Q: The target is an antibiotic biosynthesis monooxygenase from Novosphingobium: MILVIGTFRIPPENLALALPLAERVVHATRAEDGCIAYSYAQDLLDPGLIHVSEKWRDRAALDAHFKTAHMQAWITERASLALHDRAIRVFESDEGVAV

The starting antibody Fv, numbered sequentially along each chain, is: VH: EVQLVESGGGLIQPGGSLRLSCVVSGFSLSNYPMSWIRQAPGKGLEWVSVILGTGTTKYADSVKGRFTISRDSSQNTLYLQMNSLRAEDTAVYYCARLLGGDTAWGQGTLVTVSS VL: DIQMTQSPSPLSASVGDRVTITCQASQDIIRALNWYQQKPGKAPKLLIHDASSLQAGVPSRFSGSGSGTDFTFTISSLQPEDIATYYCQQLDYLPFTFGGGTKVEIK

A: All structures and binding changes here are computed predictions, not observations.

Q: Is predicted binding worse or better with heavy Pro33 to Ala, Thr54 to Pro and Lys58 to Tyr?

A: Far worse, so the start remains the working design. Heavy Pro33 in CDR-H1 rests against target Ala73, Thr76 and Glu77, while in CDR-H2 Thr54 meets target Leu21 and Lys58 meets target Ser80. The variant has no reliable bound structure. Shrinking Pro33 or stiffening CDR-H2 could spoil the fit, but no mutation can be singled out.

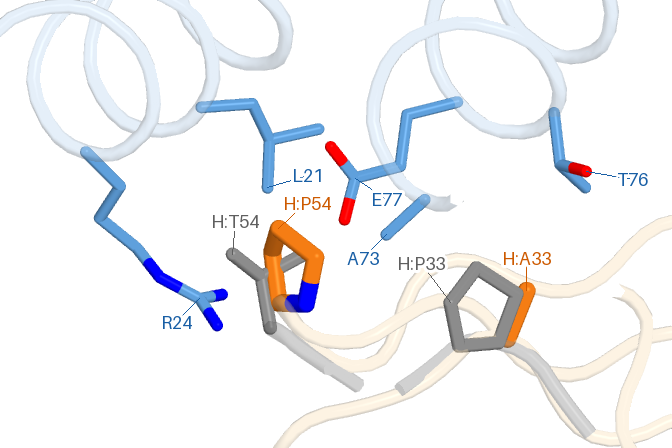
Heavy Pro33 to Ala and Thr54 to Pro overlaid on the earlier pose near target Leu21 and Glu77, with old side chains gray, new ones orange and target residues blue. Dashes in these pictures mark polar contacts in a single prediction; a bond that most other predictions lack is treated as absent in the text.

Q: Is modelled complex formation favoured or disfavoured by heavy Thr56 to Ile?

A: Strongly favoured, and this becomes the working design. The threonine grazes target Leu17 and Leu81, the isoleucine only Leu17. Nearby, heavy Gly53 gains a backbone hydrogen bond to target Glu77 and heavy Thr54 reaches target Pro20, although heavy Leu52 leaves target Ser80 and Leu81. Light Leu94 adds a backbone bond to target Ala79. Isoleucine suits greasy surroundings, but its contact is so faint that the benefit may come from CDR-H2 resettling.

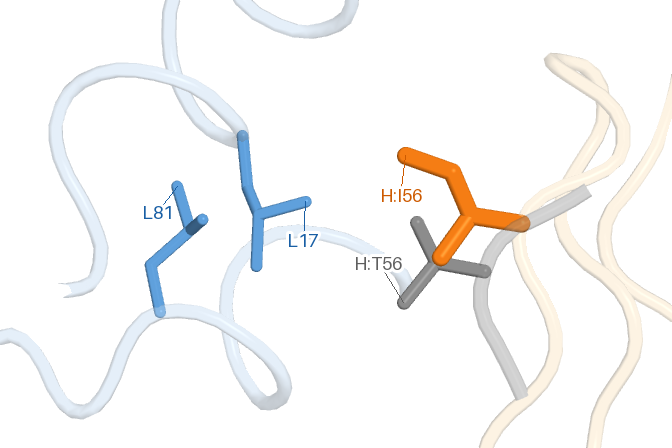
Heavy Thr56 to Ile beside target Leu17 and Leu81.

Q: Would light Ile30 to Asp with Phe96 to Trp be expected to mature affinity?

A: Yes, predicted affinity rises, and both are carried forward. In CDR-L1, light Ile30 lies against target Arg86; the aspartate only brushes it but offers a complementary charge. In CDR-L3, light Trp96 covers target Thr76 and Ala79 as phenylalanine does, with a broader ring. Either could be responsible.

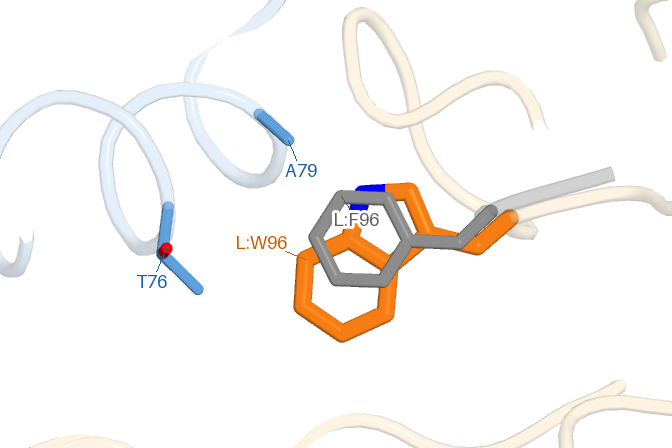
Light Phe96 to Trp beside target Thr76 and Ala79.

Q: Does heavy Leu99 to Gln make predicted binding worse or better?

A: Far worse, and leucine stays. This CDR-H3 residue nestles against target Gln72 and Ala73. Glutamine keeps the Gln72 contact and hydrogen-bonds to the backbone of target Ala69, but loses Ala73. Elsewhere, light Asp30 gains a salt bridge to target Arg86 and heavy Ile56 leaves target Leu17. The new polar bonds apparently cannot repay the lost hydrophobic packing.

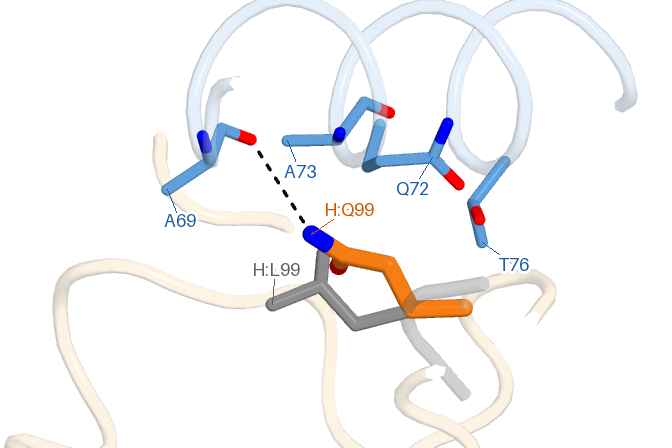
Heavy Leu99 to Gln near target Ala69, Gln72 and Ala73.

Q: Do heavy Ser30 to Lys, Gly53 to Lys and Leu98 to Pro favour or disfavour the modelled complex?

A: They strongly disfavour it and are dropped. Heavy Ser30 has no consistent partner, but the Gly53 backbone bonds to target Arg24 and Glu77, and the Leu98 backbone in CDR-H3 to target Thr76. No dependable pose emerges. Lysine may crowd the space glycine leaves, and proline may distort CDR-H3.

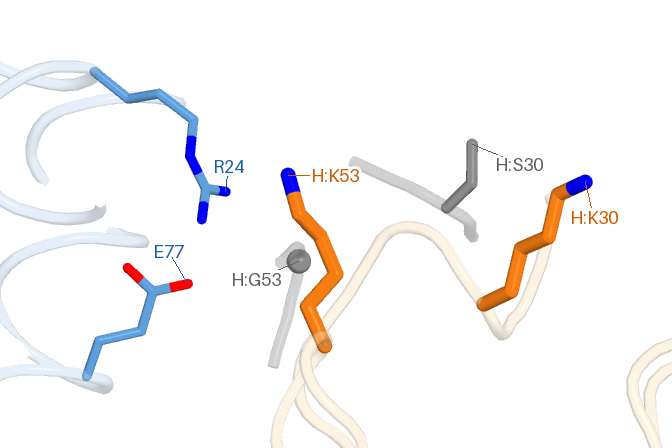
Heavy Gly53 to Lys and Ser30 to Lys near target Arg24 and Glu77.

Q: Would heavy Ser30 to Ala with Leu98 to Asn count as affinity-maturing?

A: No, predicted affinity erodes sharply, and neither is kept. Heavy Ala30 just skims target Arg24. Heavy Asn98 bonds to target Thr76 in place of the leucine's backbone bond, and heavy Gly100 and Gly101 gain backbone bonds to target Thr76 and Gln72, respectively. However, heavy Leu99 comes away from target Gln72 and Ala73, which suggests another poor trade of packing for hydrogen bonds.

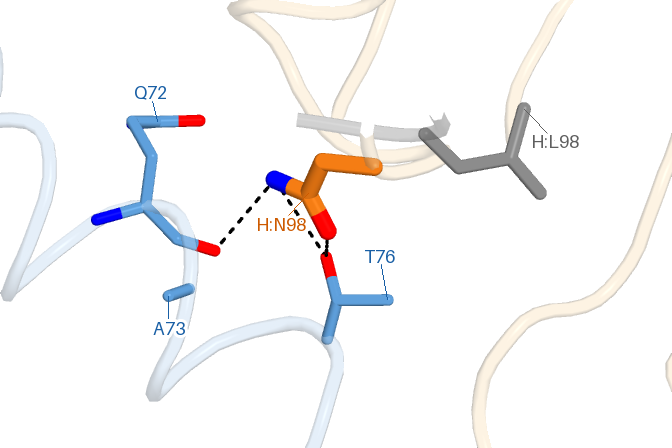
Heavy Leu98 to Asn near target Gln72, Ala73 and Thr76.

Q: Is computed binding worse or better with heavy Ser30 to Val and Leu52 to Lys?

A: Far worse, so the working design stands. Heavy Ser30 has no steady contact to lose, whereas Leu52 sits against target Leu21 and Glu77. The variant finds no convincing placement. Lysine might seem a partner for the glutamate, but burying its charge beside a leucine could be costly. The valine may contribute too.

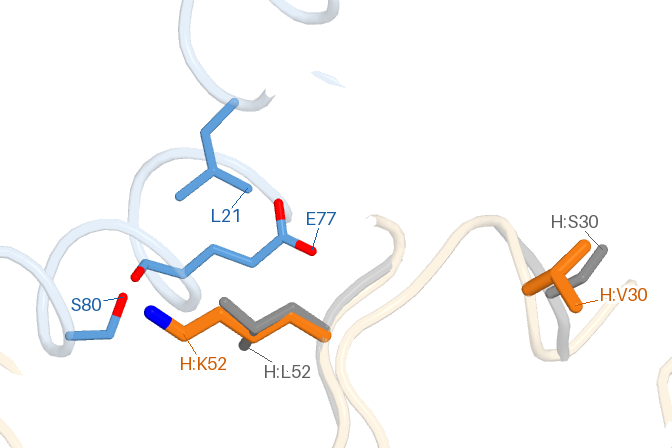
Heavy Leu52 to Lys and Ser30 to Val overlaid on the earlier pose near target Leu21, Glu77 and Ser80.

Q: Is the predicted complex favoured or disfavoured by heavy Leu52 to Val, heavy Lys58 to Arg and light Asp92 to Glu?

A: Favoured, and all three join the working design. Heavy Val52 keeps target Glu77 but releases Leu21. Heavy Arg58 lies on target Ser80 as lysine does and adds a hydrogen bond to its backbone. In CDR-L3, light Glu92 preserves the salt bridge to target Arg86, which light Asp30 now also pairs with. Light Tyr93 moves from target Ala82 to His84, and light Leu94 loses target Ser80 and its backbone bond to Ala79. The added polar contacts plausibly help, though no mutation is isolated.

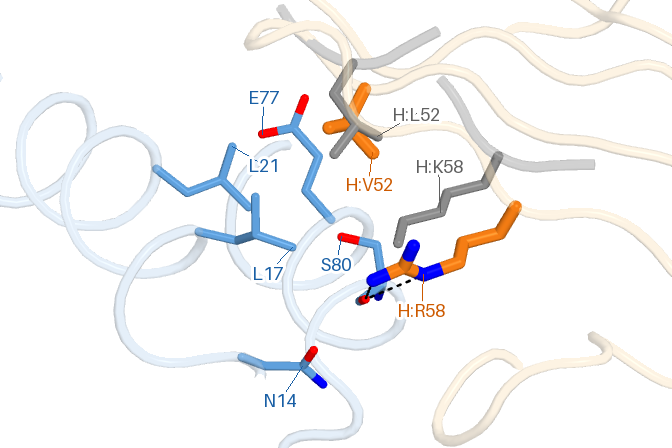
Heavy Leu52 to Val and Lys58 to Arg near target Leu21, Glu77 and Ser80.

Q: Is light Glu92 to Arg predicted to mature affinity?

A: No, modelled affinity falls steeply, and glutamate stays. The mutation replaces a salt-bridge partner of target Arg86 with a like charge, and no trustworthy pose remains. Repulsion is the likely cause.

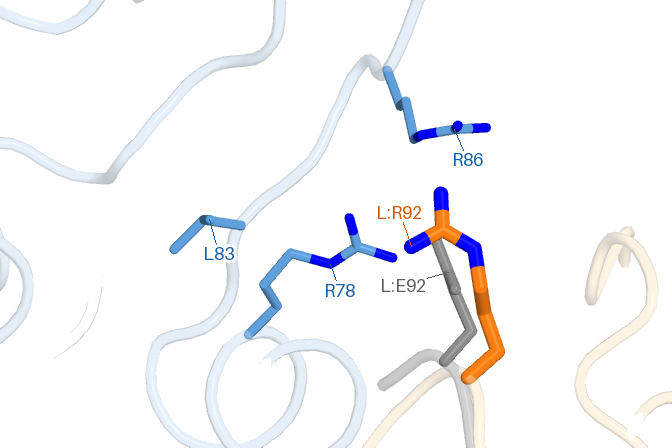
Light Glu92 to Arg near target Arg78, Leu83 and Arg86.

Q: Is expected binding worse or better with heavy Gly100 to Tyr and light Glu92 to Asn?

A: Neither; it is about the same, and the pair is not adopted. Like the glycine, heavy Tyr100 bonds through its backbone to target Gln72, and it adds packing on Gln72 and Ile75 and a backbone bond to Thr76. Light Asn92 gives up the bridge to target Arg86 and merely grazes Ala79, while light Asp30 stops packing on Arg86. Gains and losses may cancel.

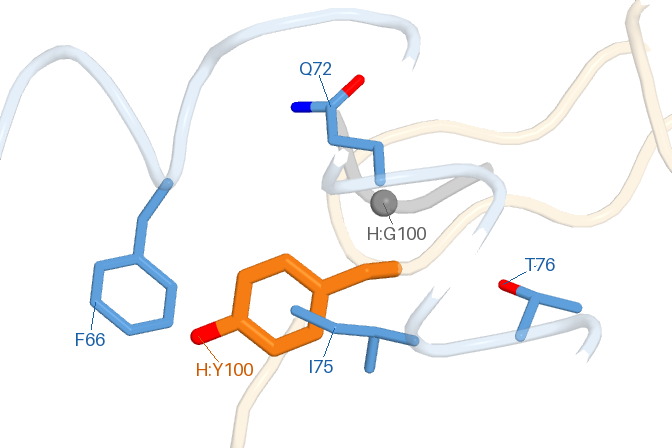
Heavy Gly100 to Tyr near target Gln72, Ile75 and Thr76.

Q: Does heavy Val52 to Tyr favour or disfavour computed complex formation?

A: It strongly disfavours it, so valine remains. Valine fits against target Glu77, whereas tyrosine yields no credible complex. A site that accepts leucine or valine is probably too tight for the ring.

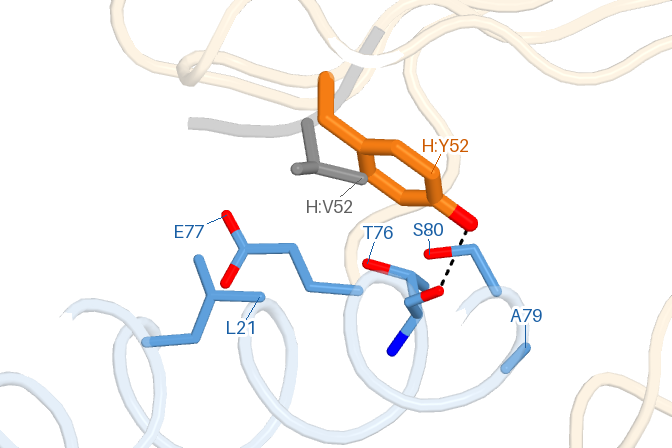
Heavy Val52 to Tyr near target Leu21, Glu77 and Ser80.

Q: Would heavy Leu98 to Phe, light Asp30 to Ser and light Leu94 to Phe be considered affinity-maturing?

A: No, predicted affinity drops heavily, and all are discarded. In the working design, heavy Leu98 bonds to target Thr76, light Asp30 pairs with target Arg86, and light Leu94 touches target Ala79. The variant cannot be placed with confidence. Added bulk, lost charge or both could explain this.

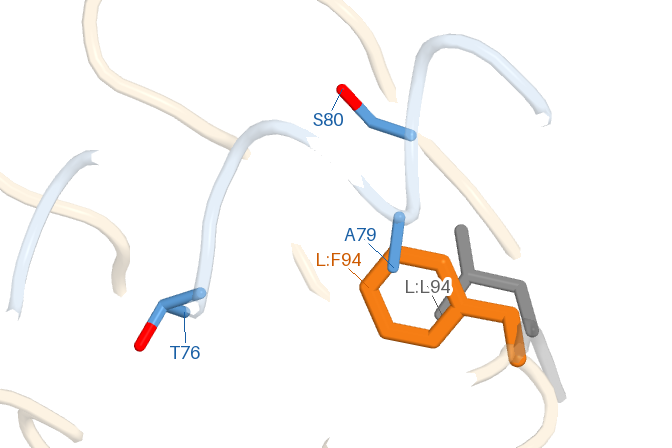
Light Leu94 to Phe near target Thr76, Ala79 and Ser80.

Q: Is modelled binding worse or better with heavy Tyr32 to Phe?

A: Neither; it is essentially unchanged, and tyrosine stays. This CDR-H1 ring only skirts target Ala69 and Glu77, while phenylalanine settles against Ala69. The hydroxyl seems to contribute little.

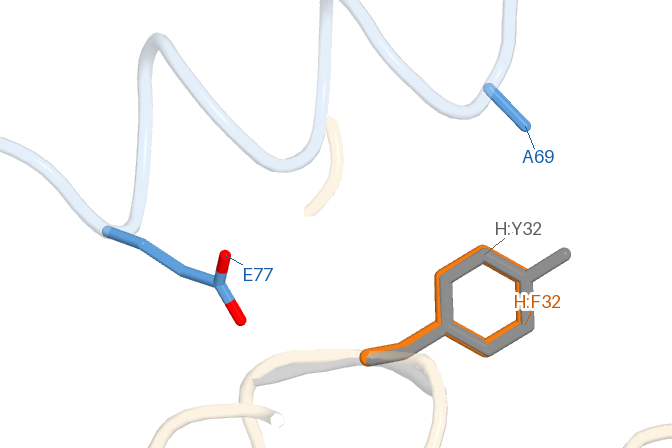
Heavy Tyr32 to Phe near target Ala69 and Glu77.

Q: Is the predicted complex favoured or disfavoured by heavy Ser30 to Thr, heavy Tyr32 to Ile and light Leu94 to Phe?

A: Strongly disfavoured, and none is retained. Heavy positions 30 and 32 lose their faint target contacts. Light Phe94 extends from target Ala79 to Ser80, and new contacts include light Glu92 with target Arg78 and light Asp50 with target Gln72. But heavy Pro33 and Gly53 let go of target Glu77, and heavy Leu98 of target Thr76. Losing these central contacts probably outweighs the gains.

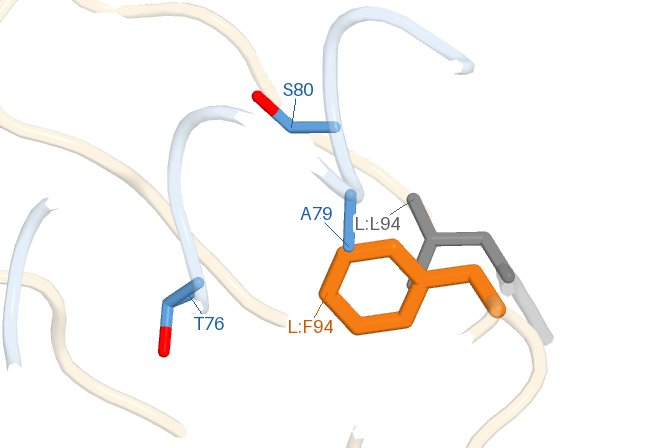
Light Leu94 to Phe beside target Thr76, Ala79 and Ser80.

Q: Would heavy Ile56 to Val be expected to mature affinity?

A: No, predicted affinity stays roughly flat, so isoleucine is kept. Both residues lean on target Leu17. Heavy Val52 picks up target Leu21, while light Asp30 loses its packing on target Arg86. Either branched hydrophobic side chain appears to serve.

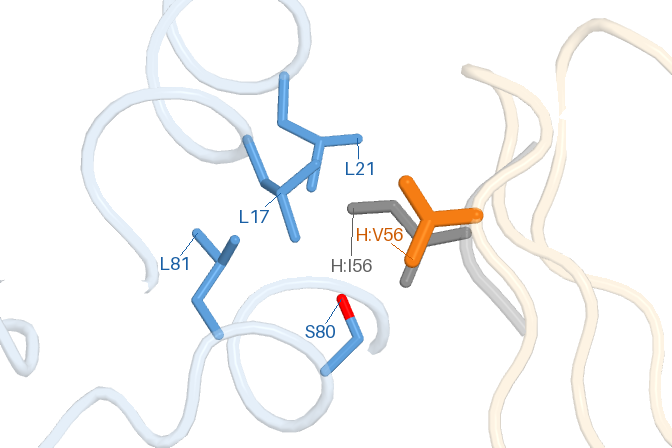
Heavy Ile56 to Val near target Leu17, Leu21 and Leu81.

Q: Is computed binding worse or better with heavy Gly53 to Asn, heavy Gly100 to Leu and light Asp30 to Glu?

A: Far worse, and the working design is unchanged. Light Glu30 keeps the bridge to target Arg86, but heavy Asn53 loses the backbone bonds to target Arg24 and Glu77, and heavy Leu100 the one to target Gln72. The pose shifts, pulling heavy Pro33, Thr54 and Leu98 off target Glu77, Pro20 and Thr76, respectively. Since position 100 can accommodate tyrosine, replacing Gly53 is the likelier cause, though unproven.

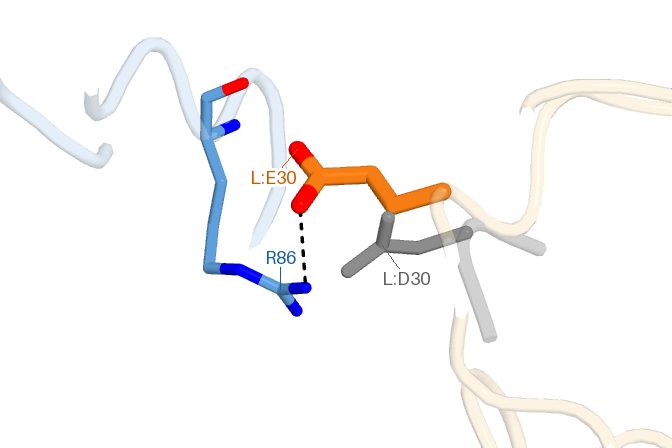
Light Asp30 to Glu beside target Arg86.

Q: Which design is best overall?

A: The one with heavy Leu52 to Val, Thr56 to Ile and Lys58 to Arg, and light Ile30 to Asp, Asp92 to Glu and Phe96 to Trp. It has a confidently modelled interface and is predicted to bind far better than the start.

Its sequence is: VH: EVQLVESGGGLIQPGGSLRLSCVVSGFSLSNYPMSWIRQAPGKGLEWVSVIVGTGITRYADSVKGRFTISRDSSQNTLYLQMNSLRAEDTAVYYCARLLGGDTAWGQGTLVTVSS VL: DIQMTQSPSPLSASVGDRVTITCQASQDIDRALNWYQQKPGKAPKLLIHDASSLQAGVPSRFSGSGSGTDFTFTISSLQPEDIATYYCQQLEYLPWTFGGGTKVEIK

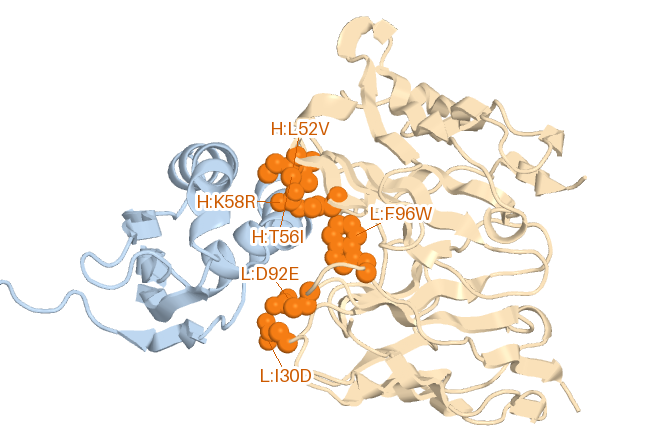
The whole final complex, with the target pale blue, the binder pale orange and side chains that differ from the start as orange spheres.

Q: What does this target want from a binder?

A: The predictions favour close packing along the target helix from Gln72 to Ser80, supplied by heavy Pro33, a modest aliphatic residue at heavy 52, heavy Leu99, and light Leu94 and Trp96. They favour preserving the backbone bonds of heavy Asn31 and Gly53 to target Arg24, Gly53 to target Glu77, Leu98 to target Thr76, and position 100 to target Gln72. At the edges, they favour isoleucine or valine at heavy 56 for target Leu17, arginine at heavy 58 for target Ser80, and acidic residues at light 30 and 92 for target Arg86.

They argue against positive charge at light 92, an aromatic ring at heavy 52, and trading the packing of heavy Leu99 for hydrogen bonds. Lysine at heavy 52 and replacements of heavy Gly53 or Leu98 also look risky, though these appear only alongside other mutations.